The target is a bacterial dTDP-4-dehydrorhamnose 3,5-epimerase family protein.

Target sequence: MQVQKTSIPGCYQLIPLHFTDNRGSFIKTFHQQEFAQNGLETNFVESYYSISNQRVLRGLHFQVPPWDNIKLIYCLQGKVMDVVVDLRTGSPTYGKYEIFQLDSEKPGIIYIPSGVAHGFYVETGTAIMVYMSTRVHSPQHDAGIHWKSLTIPWSDPNPIISKRDQQLPLFDHISSPFRFSDTIDHN

Starting nanobody, numbered sequentially along the chain: EVQLVESGGGLVQAGDSLRLSCTASGRTEYIEITAWFRQAPGKEREFVSVIKHLVRTTDYADSVRGRFSISADSAKNTVYLQMNSLKPEDTAVYYCAVTSAVNIEDVESPEYYEHWGQGTQVTVSS

Every structure and binding outcome here comes from prediction, and none has been measured.

## Design 1: A101L

The starting nanobody is the current lead, and its A101, in CDR3, rests against Q140 in a short helix of the target. This design substitutes leucine. The predicted affinity for A101L is lower, and the alanine stays.

The nanobody can no longer be placed with confidence, so there are no new contacts to trust. Leucine is much bulkier than alanine and may not fit where the loop runs close to the helix.

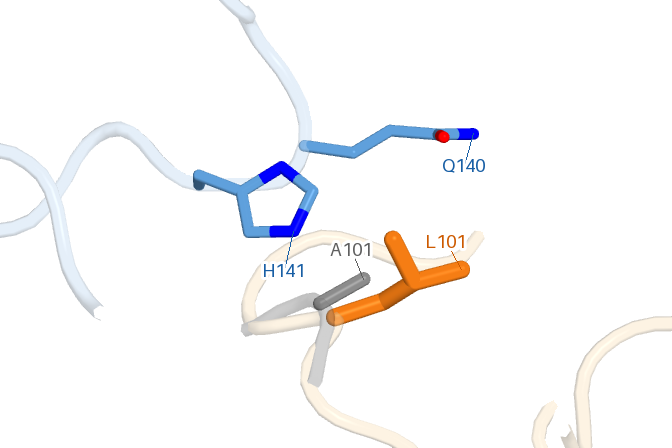
A101L near target Q140 and H141, with the old side chain in gray, the new one in orange and target residues in blue. Here and below, any dashes link polar atoms that lie close in one sampled model; the description keeps to bonds found in a majority of the models.

## Design 2: S100H

Next door in CDR3, S100 makes a hydrogen bond to the target's H141. The short version for S100H: predicted binding is worse, so serine is kept.

Again, no reliable binding mode emerges. Histidine can form hydrogen bonds too, but its ring holds the polar atoms farther from the backbone, probably in the wrong place to stand in for the serine hydroxyl.

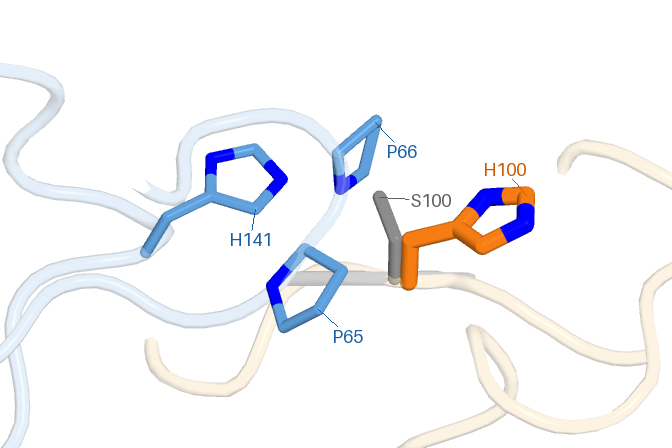
S100H with target P65, P66 and H141.

## Design 3: S100Y

The same serine, partner to target H141, now becomes tyrosine. With S100Y, predicted binding weakens, and the current lead is unchanged.

The complex is too uncertain to interpret. Tyrosine keeps a hydroxyl but carries it at the far end of a large ring, which suggests that reach and size matter here.

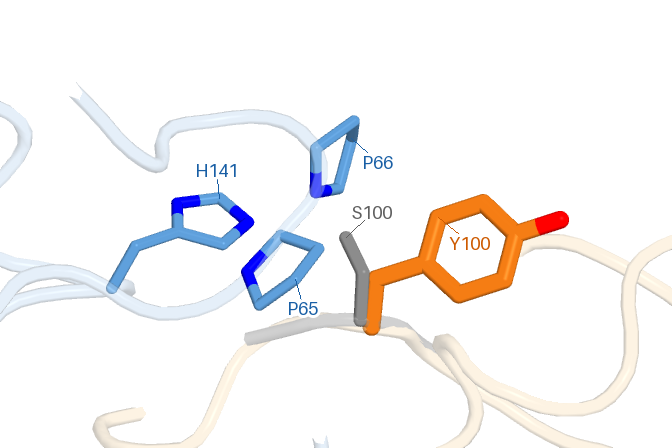
S100Y beside target P65, P66 and H141.

## Design 4: L54Q

In CDR2, L54 lies against the target's I174, while its backbone hydrogen-bonds to that of S175. Predicted binding by the L54Q variant trails that of the current lead, and the substitution is dropped.

The nanobody has no well-defined placement. Glutamine could in principle keep the backbone bond, so the likelier problem is putting a flexible, polar amide against a hydrophobic surface.

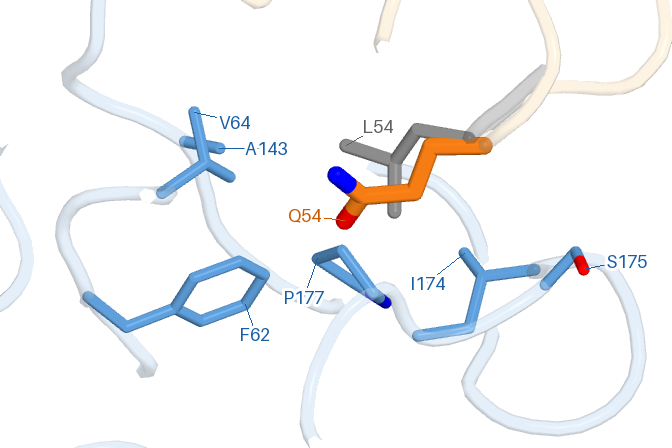
L54Q, laid onto the earlier design's pose, with target F62, V64, A143, I174, S175 and P177.

## Design 5: L54Y

This design replaces the same leucine, with its I174 contact and backbone bond to S175, by tyrosine. The predicted affinity for L54Y is improved, and it becomes the current lead.

Y54 preserves both interactions and also reaches the target's F62, P169 and P177. It adds a hydrogen bond to the backbone of G144. Tyrosine seems well matched to this pocket, offering a broad ring to the aromatic and proline surfaces and a hydroxyl for the backbone beyond them.

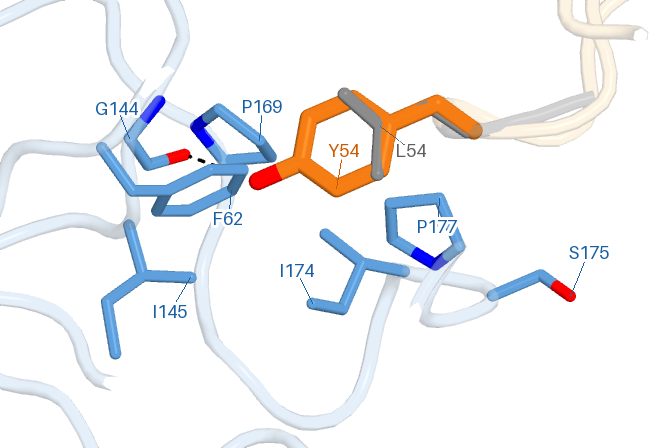
L54Y among target F62, G144, I145, P169, I174, S175 and P177.

## Design 6: E29D

E29, in CDR1, sits at the rim of the interface and only grazes the target's P65 and P177. In short, E29D is predicted to bind better, and it joins L54Y in the current lead.

D29 makes the same glancing contacts, with the same charge on a shorter side chain. The contacts do not explain the gain, though an effect on the shape of CDR1 is possible.

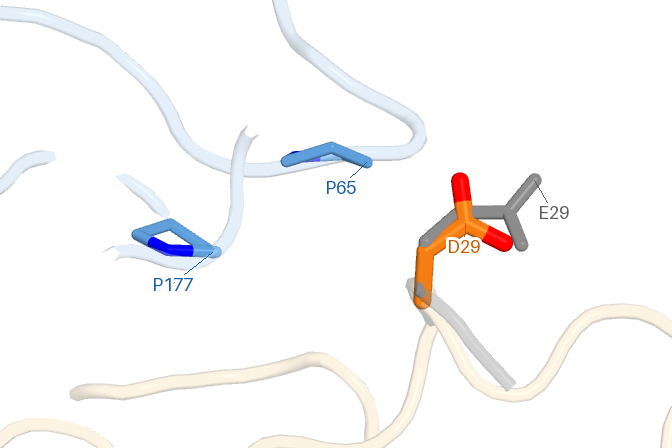
E29D near target P65 and P177.

## Design 7: N103R

N103, in CDR3, hydrogen-bonds to the backbone of target P139 and D142. It also lies against Q140, with which it shares a backbone-to-backbone bond. With N103R, predicted binding weakens sharply, so asparagine remains.

The prediction fails to settle on a credible complex. Asparagine's short amide can both donate and accept hydrogen bonds close to its own backbone, and arginine is probably too long to reproduce that arrangement.

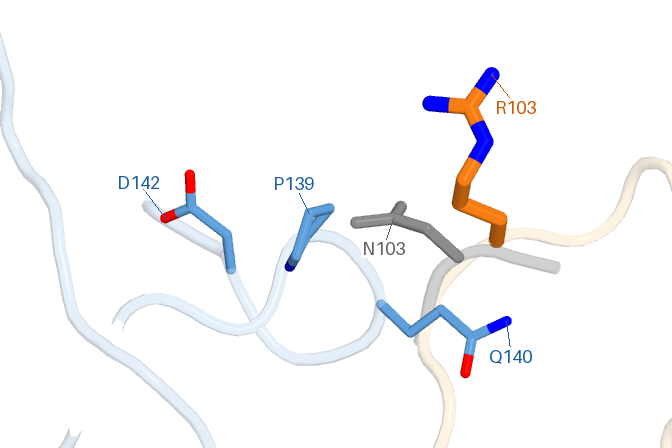
N103R, laid onto the earlier design's pose, with target P139, Q140 and D142.

## Design 8: S100V

Back at S100, the hydrogen-bond partner of target H141, the substitution is valine. Predicted binding by the S100V variant falls far behind that of the current lead, and it is set aside.

No dependable placement is found. Valine is fairly small, but it is branched and cannot hydrogen-bond through its side chain. Taken with histidine and tyrosine, this suggests that the site needs both compactness and a well-placed hydroxyl.

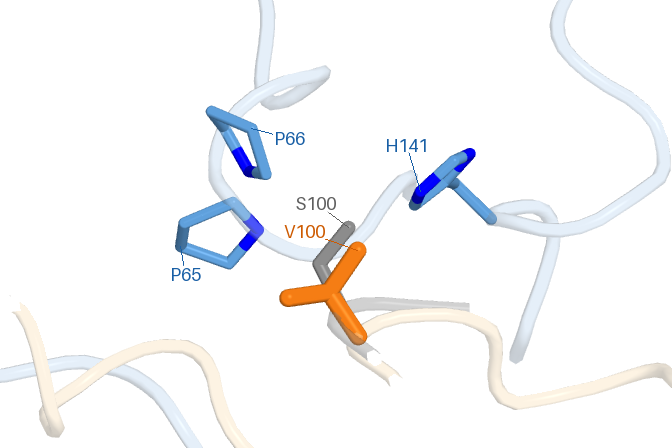
S100V alongside target P65, P66 and H141.

## Design 9: N103K

Lysine now replaces N103, the residue that engages the target backbone at P139, Q140 and D142. The predicted affinity for N103K is severely compromised, and the current lead stands.

As with arginine, the binding mode becomes uncertain. An acidic D142 might seem to invite a positive charge, but asparagine contacts its backbone rather than its carboxylate. Both long, basic side chains probably overshoot that site.

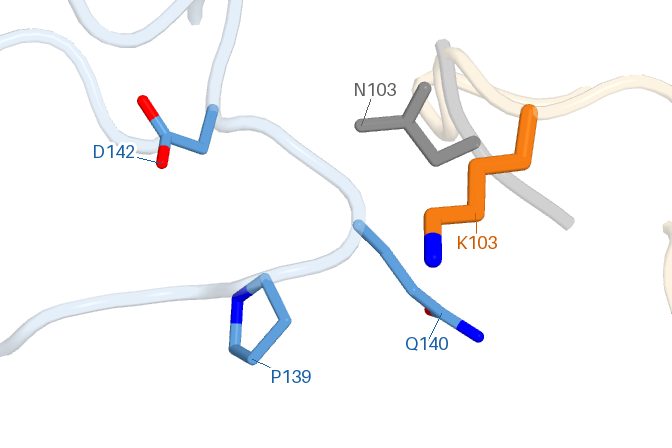
N103K, laid onto the earlier design's pose, with target P139, Q140 and D142.

## Design 10: Y30T

Y30, in CDR1, leans on P65 and P66 in a target loop. The short version for Y30T is that binding is expected to be worse, so tyrosine stays.

T30 still meets both prolines, and the binder's E32 now settles against target V64. The contacts alone therefore show no obvious loss. A plausible reading is that the smaller, partly polar threonine covers the proline rings less well.

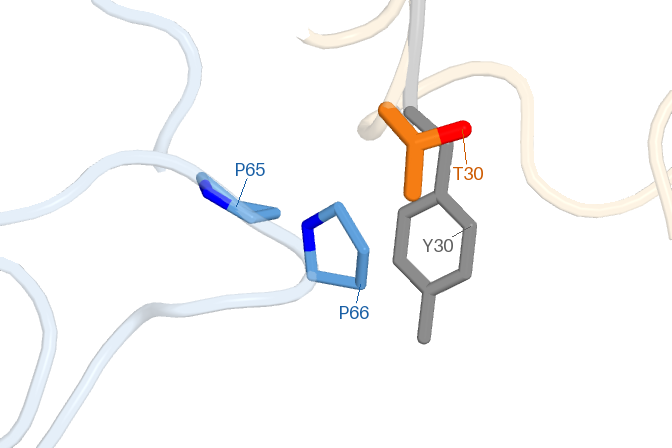
Y30T with target P65 and P66.

## Design 11: E32Q

In the current lead, E32 of CDR1 only brushes the target's V64 and P177. With E32Q, predicted binding improves greatly, and the substitution is carried forward with L54Y and E29D.

Q32 sits firmly against V64, and over in CDR2, R56 gains a hydrogen bond to target S175. Glutamine has nearly the shape of glutamate without the charge, so it probably costs less to strip of water beside this nonpolar patch.

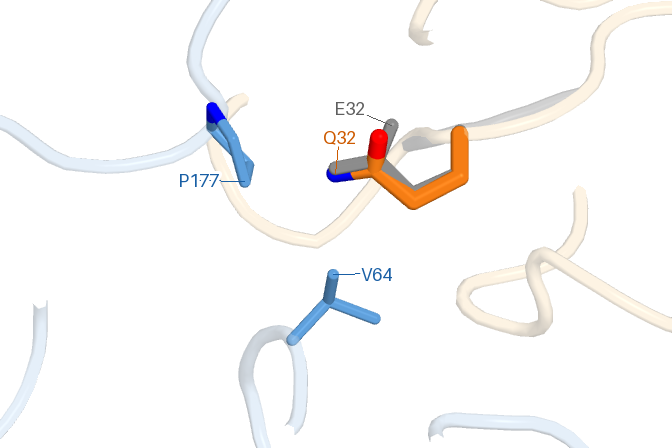
E32Q near target V64 and P177.

## Design 12: R56P

R56, in CDR2, lies along target I174 and hydrogen-bonds both to that residue's backbone and to S175. Predicted binding by the R56P variant resembles that of the current lead, which keeps its arginine.

P56 gives up those interactions and makes only light contact with H173 and S175. Either arginine contributes little overall, or proline compensates by stiffening the loop. The result also cautions against crediting the new S175 bond for the gain with E32Q.

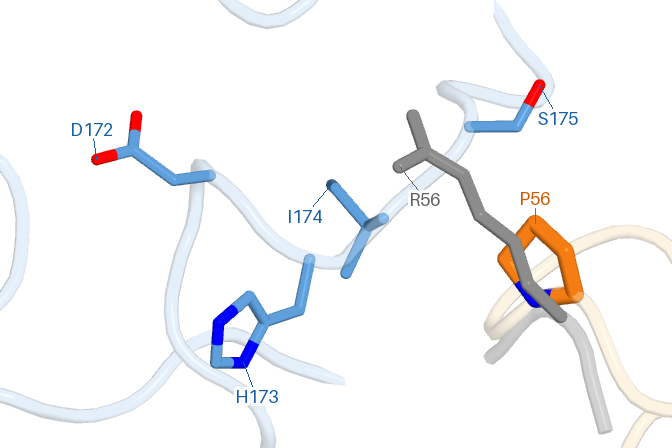
R56P with target D172, H173, I174 and S175.

## Design 13: Y30L

Y30, still resting on target P65 and P66, becomes leucine. The predicted affinity for Y30L is essentially unaltered, and tyrosine is retained.

L30 contacts the same prolines, so an aromatic ring appears unnecessary. Together with the threonine result, obtained before E32Q was added, this points to a need for enough hydrophobic surface to cover them.

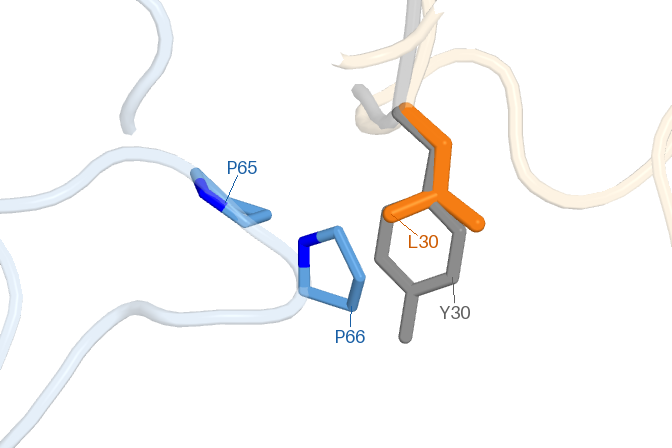
Y30L against target P65 and P66.

## Design 14: Y54I

Y54 contacts target F62, P169, I174 and P177, and hydrogen-bonds to the backbone at G144 and S175. This design substitutes isoleucine. In short, Y54I is predicted to bind far worse, and it is not kept.

I54 holds on to I174, P177 and the S175 backbone bond, but loses F62, P169 and G144. The binder's R56 also stops resting against I174. Hydrophobicity alone seems insufficient, since neither isoleucine nor the original leucine has tyrosine's reach or its hydroxyl.

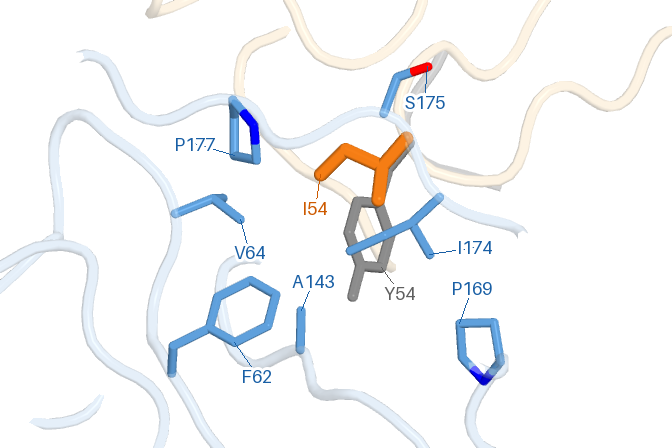
Y54I among target F62, V64, A143, P169, I174, S175 and P177.

## Design 15: A101S

A101, the CDR3 residue against target Q140, is changed to serine. With A101S, predicted binding weakens, so the current lead keeps alanine.

S101 still touches Q140, and the contacts offer no clear explanation. The added hydroxyl may lose water without finding a partner. Considered with leucine, it suggests that this position prefers a side chain that is both small and nonpolar.

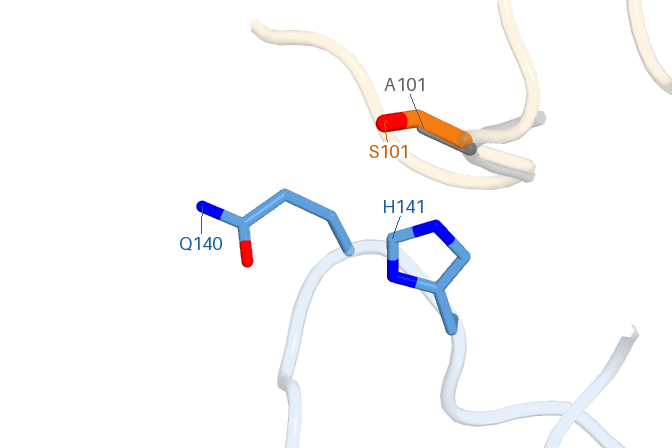
A101S with target Q140 and H141.

## What the predictions favor

The best design overall is E29D+E32Q+L54Y, which has a confidently modelled interface and is predicted to bind far better than the starting nanobody.

Final sequence: EVQLVESGGGLVQAGDSLRLSCTASGRTDYIQITAWFRQAPGKEREFVSVIKHYVRTTDYADSVRGRFSISADSAKNTVYLQMNSLKPEDTAVYYCAVTSAVNIEDVESPEYYEHWGQGTQVTVSS

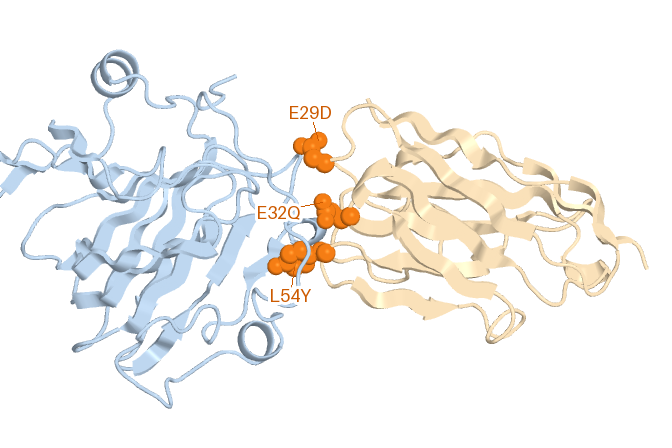
The whole final complex, with the target in pale blue, the binder in pale orange and the side chains that differ from the start as orange spheres.

In CDR3, the predictions favor small side chains fitted closely to the target's P139 to D142 stretch: serine at 100 for H141, alanine at 101 against Q140, and asparagine at 103 for the backbone. V102 contacts target V64 and H141 and bonds to the Q140 backbone, though it is never varied.

In CDR2, they favor tyrosine at 54, spanning the pocket of target F62, P169, I174 and P177 and bonding to G144. Position 56 is more forgiving, accepting proline as well as arginine. In CDR1, they favor a sizeable hydrophobic residue at 30 over target P65 and P66, neutral glutamine at 32 beside V64 and, for unclear reasons, aspartate at 29.

The choices to avoid, on these predictions, are larger side chains at 100 or 101, added polarity at 101, long basic residues at 103, glutamine or an aliphatic residue in place of Y54, threonine at 30 and a negative charge at 32.